# A minibinder against a glyoxalase-related protein

The starting design is a 77-residue minibinder that lays one strand alongside a strand of its target and makes further contacts through helices and loops. The target is a glyoxalase-related protein domain-containing protein from Hyphomicrobiales, possibly just one domain of it. All structures here are computed models, and the outcomes are predictions drawn from them, not measurements.

Target sequence: MRKPASHLTTSDLKTEAREYRAAQLDAGRPISHAQSLEMVARFHGFRDWNTAAGVLPVTRGPAFAVSQRIEGTFLKQKFTGTIIGVAALGAGDMFKLTIQFDEPVDVVTFDSFSAFRHRVDATVTRNGISPSRTSDGEPHMVIANPQ

Starting binder: SVTNEAYFDKPLDSEELQPVLSEAIDALGDLADGDEAETVILPDKVSYYLPEDVEPTEEQREVFEEYVERLRELQAQ

In silico complex, binder last:
């Protein structure tokens, strides 16, 4: 019996499943993505994939969720709100979030008028920080609790 | 362009769906293999978009449908 290893994650199993699926296809035995996860979970002694995913640490947990309550700054103005849409770009390194603000946010602060937003789309990393910056170098969007 | 989309009668905001949604995002993003793909989660919809000049593969369609089925099964419990 192998002793439990602290090095195994669901990310490791997903990588192995992709390799296993590719090898099966090369051998003329195409299998589904779900089948590859089940097989790899069983190779590691789990009953099924859901059991493995339930006990192993994940390298990359859910970054953002629909209905998630968040707070942060948008164009340096504080906000609270709810995520109402999540678009993951590519392999999930960047996320375009649709955020509904609890209170309108005034995005114009330098002259005699205001422009209030009740909802915005913002692209952020998994850490909740936009790569886009104001002219003074501050991120356009910062989410304080991205989990 | 929209490659695949699926509509749901119940909102996709329950905690038990989130690990499956996260897994779908990772898998579908990895399948894009360098293309600028988007996996979009709304309360009532999951969509998988590819660039205008990129045609969807059979694998991309099959993986999308498999995750949709898993989400529907969890919602039915």
């Amino acid at each position: 019996m192998r002793k439990p290893a602290s090095h195994l994650t669901t990310s490791d199993l997903k990588t192995e499943a992709r390799e296993y699926r590719a090898a099966q296809l090369d051998a003329g035995r195409p299998i589904s993505h779900a089948q590859s996860l089940e097989m790899v979970a069983r190779f590691h002694g789990f009953r099924d994939w859901n059991t493995a995913a339930g006990v192993l640490p994940v390298t990359r947990g859910p970054a953002f969720a629909v209905s998630q309550r968040i707070e942060g700054t948008f164009l340096k103005q504080k906000f609270t709100g709810t995520i109402i849409g999540v678009a993951a770009l590519g392999a999930g390194d960047m996320f375009k979030l649709t955020i509904q603000f609890d209170e309108p946010v005034d995005v114009v602060t330098f002259d005699s008028f205001s422009a209030f937003r009740h909802r915005v789309d913002a692209t952020v990393t998994r850490n909740g920080i936009s790569p886009s910056r104001t002219s003074d170098g501050e991120p356009h969007m910062v989410i304080a609790n991205p989990q | 362009s929209v490659t695949n989309e699926a509509y749901f009668d119940k909102p996709l905001d329950s905690e038990e769906l989130q690990p499956v949604l996260s897994e779908a995002i990772d898998a579908l993003g990895d399948l894009a293999d360098g293309d600028e793909a988007e996996t979009v989660i709304l309360p009532d919809k999951v969509s998988y978009y590819l660039p205008e000049d990129v045609e969807p593969t059979e694998e991309q369609r099959e993986v999308f449908e498999e995750y949709v089925e898993r989400l529907r099964e969890l919602q039915a419990q």

Binder A37, T39 and I41 form backbone hydrogen bonds with target G90, A88 and V86, respectively. The binder's first helix runs past target A65, P62 and A88, and its second reaches target H33 and R21. Each mutant is compared with the parent sequence, the best design up to that point. Swaps always name binder residues.

## Q18E + E59Y + E66K

This mutant ranks far lower, and the model cannot place it reliably. In the parent, Q18 rests on target A65, E59 forms a salt bridge with target R21, and E66 grazes target S32, H33 and A34. The swaps add a charge, remove one and reverse another, and their effects cannot be separated.

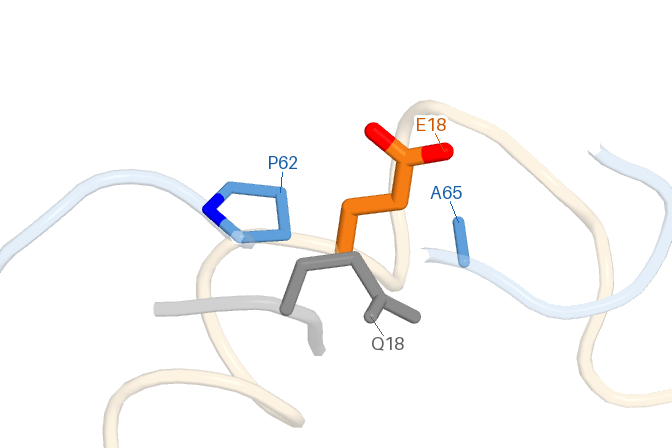
Q18E near target P62 and A65, with the old side chain in gray, the new in orange and target residues in blue. These views use one predicted model apiece and draw its polar contacts as dashes; the discussion ignores those that don't recur across predictions.

## I25H + D30Y + E62Y

These swaps are predicted to diminish binding sharply, leaving no dependable pose. Histidine puts a polar ring where I25 meets target A88, and tyrosine cannot reproduce the salt bridge from D30 to target R18. Either could matter, while E62 has no lasting contact to lose.

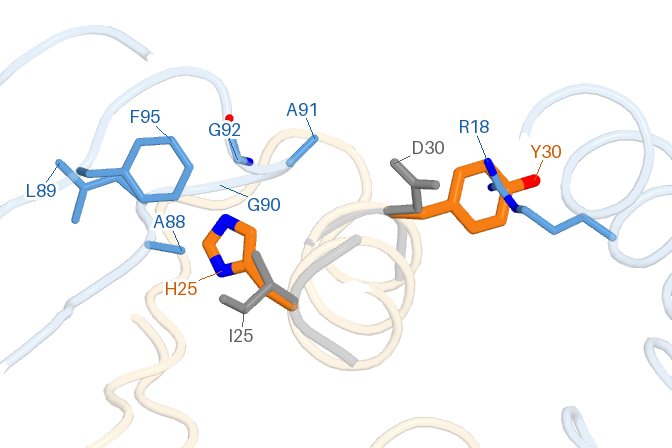
D30Y and I25H laid onto the parent's pose, with target R18, A88 and F95 among the residues drawn.

## V40I + P43D + Y67L

The modelled interface deteriorates badly, and the binder's placement becomes uncertain. Parent V40 lies against target A87, P43 against target V66, and Y67 hydrogen-bonds to target H33. Aspartate seems a poor partner for a nonpolar valine, but the added bulk at 40 or the lost ring at 67 may contribute.

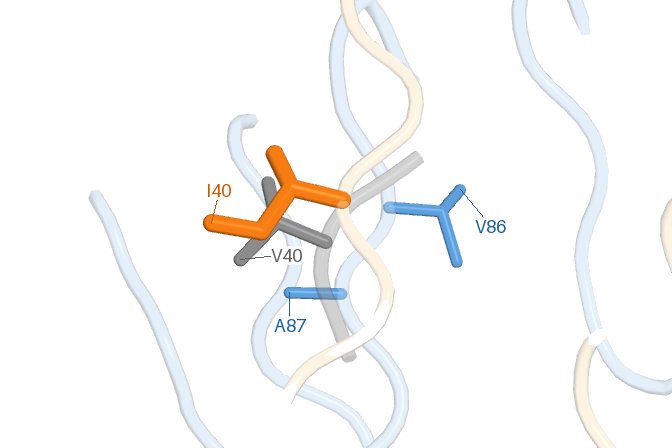
V40I beside target V86 and A87.

## L12Y

L12Y is much less likely to bind, by the model, which finds no convincing arrangement. The parent's leucine only brushes target V66, so little direct contact is at stake. The large ring may disturb the loop that carries the neighboring binder D13.

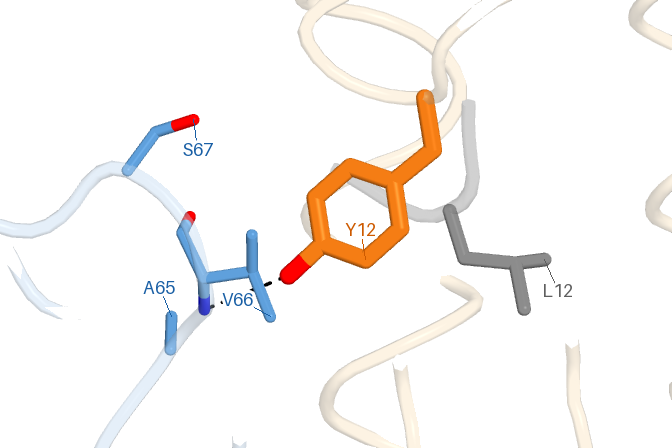
L12Y near target A65, V66 and S67.

## D13N + E66K + Y67N

The mutant ranks far below the parent and has no trustworthy pose. D13 sits against target V66 and hydrogen-bonds to target S67, a bond that neutral asparagine might weaken. The other swaps reverse a charge and remove a ring near target H33, so no single cause stands out.

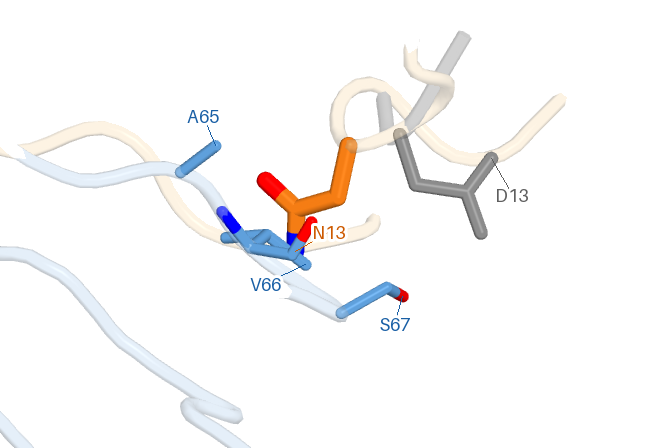
D13N laid onto the parent's pose, near target A65, V66 and S67.

## I25E

Predicted binding falls steeply with I25E, and the model no longer settles on a complex. Isoleucine covers the methyl group of target A88. A carboxylate would probably pay heavily to shed its water against that nonpolar surface.

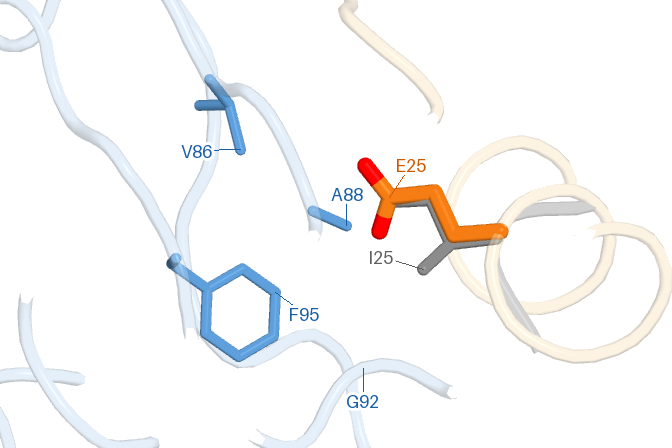
I25E laid onto the parent's pose, with target V86, A88, G92 and F95.

## R70I

R70I ranks much lower. Neither arginine nor isoleucine makes steady contact with the target from this position in the second helix, so the contacts do not explain the drop.

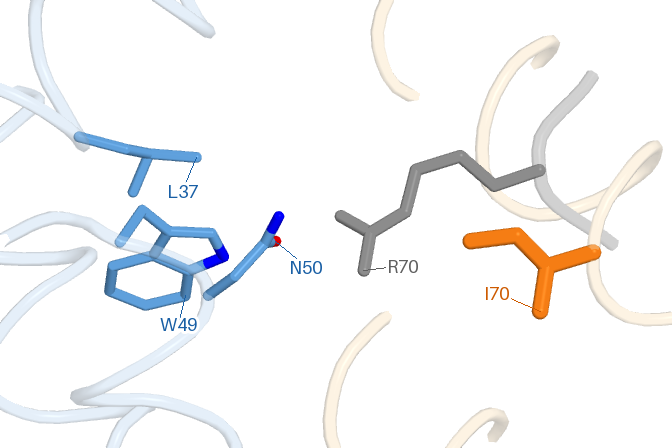
R70I with target L37, W49 and N50.

## L12N

The modelled interface improves, and this mutant becomes the parent sequence. Asparagine skims target V66 just as leucine does, so no new contact accounts for the gain. Given the result with tyrosine, a small polar side chain may simply suit this loop better than a bulky one.

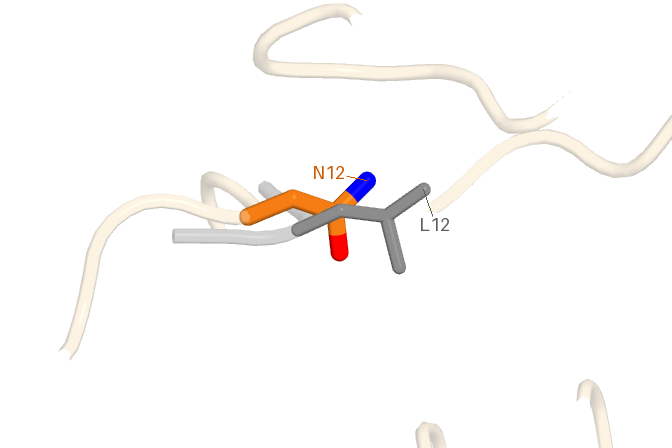
L12N, with no target residue close enough to be drawn.

## A37G

This swap is predicted to diminish binding greatly, and the pose becomes unreliable. A37 hydrogen-bonds to target G90 through its backbone. Glycine has the same backbone atoms, but its extra flexibility may loosen the entry to the paired strand.

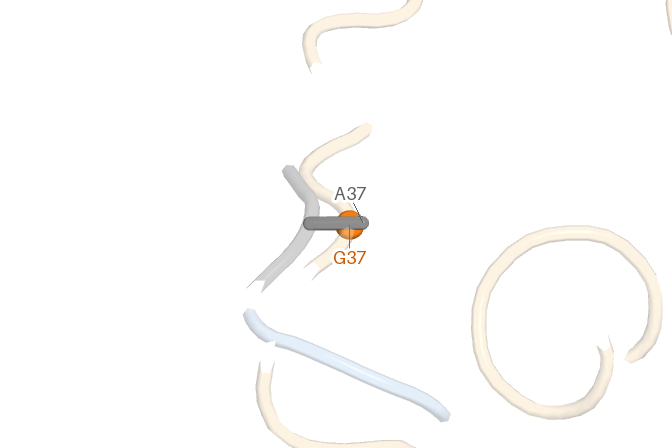
A37G laid onto the parent's pose, with no target residue near enough to show.

## S22T + A37S + Y67H

The mutant ranks about level with the parent and is not carried forward. Residue 22 trades contact with target P62 for target T59, residue 67 loses what is by now a faint touch on target H33, and binder I25 gains contact with target A91. S37 keeps the backbone bond to target G90, consistent with a small side chain steadying this position.

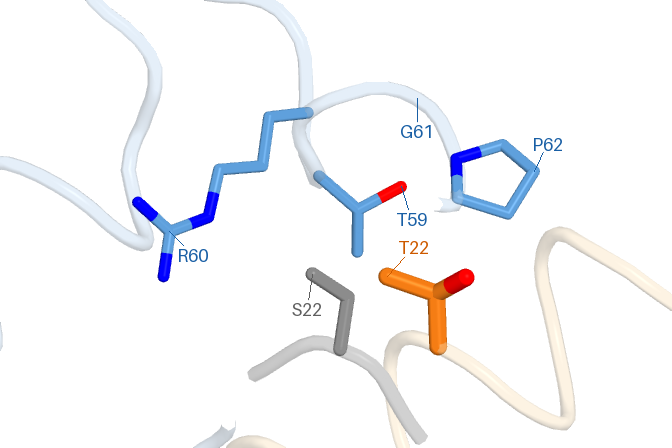
S22T beside target T59, R60, G61 and P62.

## I41G

By the model, I41G is far less likely to bind and has no well-defined placement. I41 both rests on target V66 and bonds to the backbone of target V86. Glycine removes the hydrophobic side chain and favors strands poorly, so it probably undermines both roles.

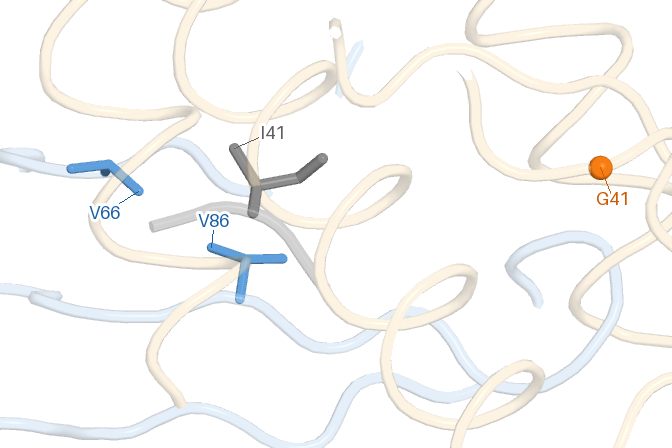
I41G laid onto the parent's pose, with target V66 and V86.

## D26E + E59Q + V63I

Together these swaps are predicted to boost binding, and all three enter the parent sequence. The contacts do not show why. D26, which by now forms a salt bridge with target K14, gives way to a glutamate that only grazes target K14, R60 and A91. Q59 loses the salt bridge to target R21, and I63 lacks valine's contact with target H33. The R21 pairing, at least, appears dispensable.

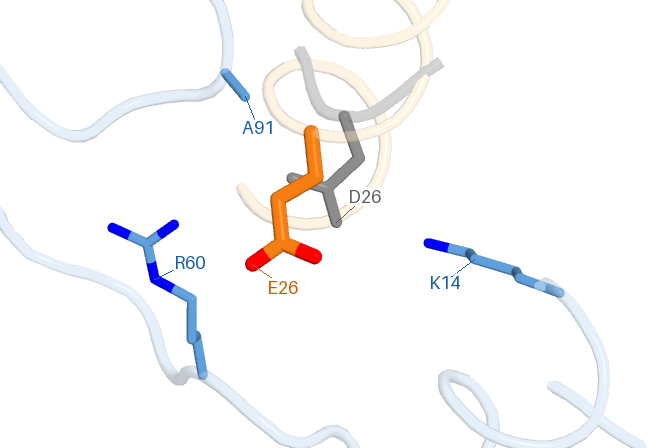
D26E with target K14, R60 and A91.

## A37G + E62A + I63A

The modelled interface deteriorates severely, with no credible pose. Neither E62 nor I63 has a steady target contact in the parent, whereas A37 still bonds to target G90. A37G causes a large drop on its own in the previous parent and could be enough to explain this one.

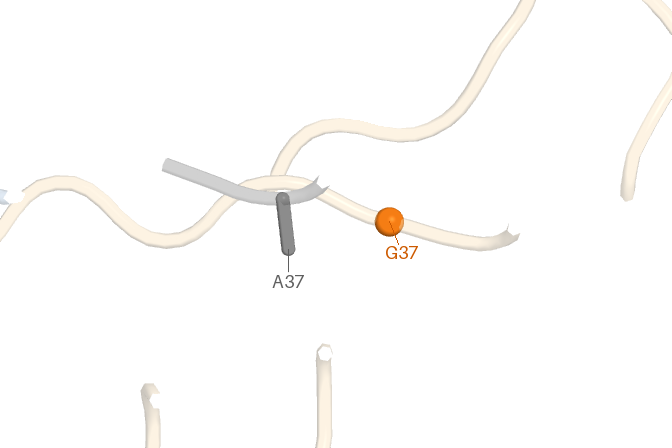
A37G from this triple mutant laid onto the parent's pose, with no target residue within drawing range.

## A27V + L31Y + E66M

This mutant ranks higher and becomes the parent sequence. None of the three old side chains holds a steady target contact. Now V27 lies against target N50, and M66 touches it lightly. Y31 nestles against target E38, W49 and N50, hydrogen-bonding to E38 and to the backbone of W49 and N50. Tyrosine offers both a broad ring and a hydroxyl, which plausibly suits this partly aromatic, partly polar patch, although no mutant tests it alone.

Elsewhere, binder E26 settles against target K14 and binder D30 gains hydrogen bonds to target H33 and W49, while binder S22 loses its bond to the backbone of target G61.

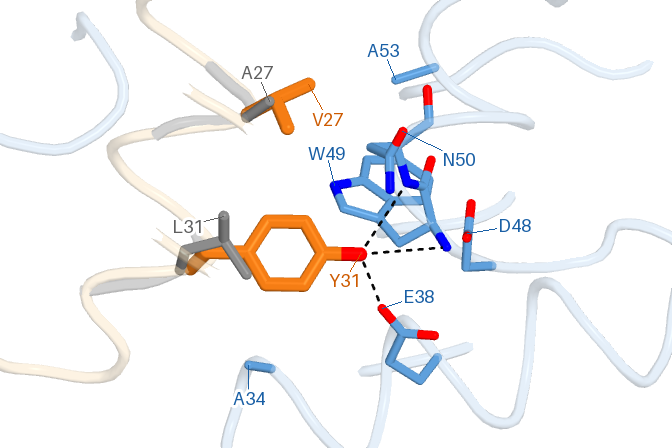
L31Y and A27V, with the old binder laid onto the new pose, near target E38, W49 and N50.

## E26D + A37N + V40L

Predicted binding drops heavily, and the model is unsure where the binder sits. E26 now forms a salt bridge with target K14, which the shorter aspartate may reach less well, though it manages in an earlier parent. The other swaps alter the residue bonded to target G90 and the one resting on target A87, so disturbed strand pairing is also plausible.

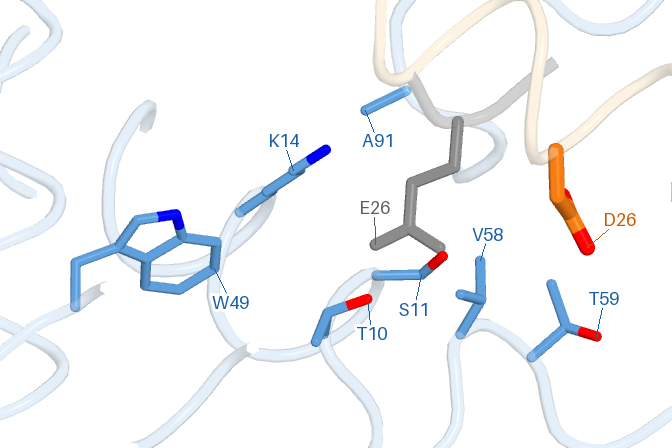
E26D with target K14, W49 and A91 among the residues drawn.

## I25K + E26D + L42N

The mutant ranks far lower and yields no reliable complex. Lysine brings a charge to target A88, echoing I25E. Aspartate again shortens the partner of target K14, and asparagine replaces a strand leucine that lightly touches target V66, I84 and G85. Any of these could contribute.

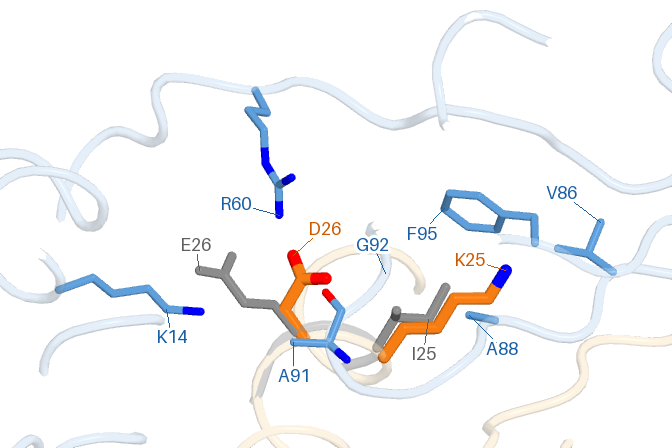
E26D and I25K laid onto the parent's pose, with target K14, A88 and F95 among the residues drawn.

## The resulting design

The best design carries L12N + D26E + A27V + L31Y + E59Q + V63I + E66M. It ranks far higher than the start, and the model is confident of its interface.

Final binder: SVTNEAYFDKPNDSEELQPVLSEAIEVLGDYADGDEAETVILPDKVSYYLPEDVEPTEQQREIFEMYVERLRELQAQ

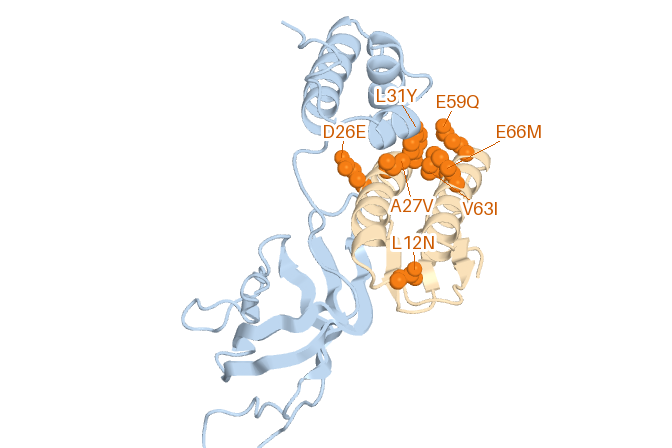
The whole final complex, with the target in pale blue, the binder in pale orange and side chains that differ from the start as orange spheres.

## What this target wants

The predictions favor a firm binder strand, with residues 37, 39 and 41 bonded to the backbone of target G90, A88 and V86. Position 37 accepts alanine or, in the combination tested, serine. Nonpolar side chains cover the surrounding surface: I25 on target A88, V40 on A87, and I41 and P43 on V66. Binder D13 bonds to target S67, and binder E38 pairs with target K96.

On the target's helices, the favored design places tyrosine at 31 against target E38, W49 and N50, with binder V27 and I63 also meeting N50. Acidic side chains at 26 and 30 pair with target K14, and binder D33 bonds to target S32, H33 and A34. Support for these choices comes from the modelled contacts and from combined swaps, so their separate worth is uncertain.

The predictions argue against glycine at 37 or 41, glutamate at 25 (and probably other polar residues there), tyrosine at 12, where asparagine is preferred, and isoleucine in place of R70. Those last two positions show that residues with little or no target contact can still strongly affect predicted binding.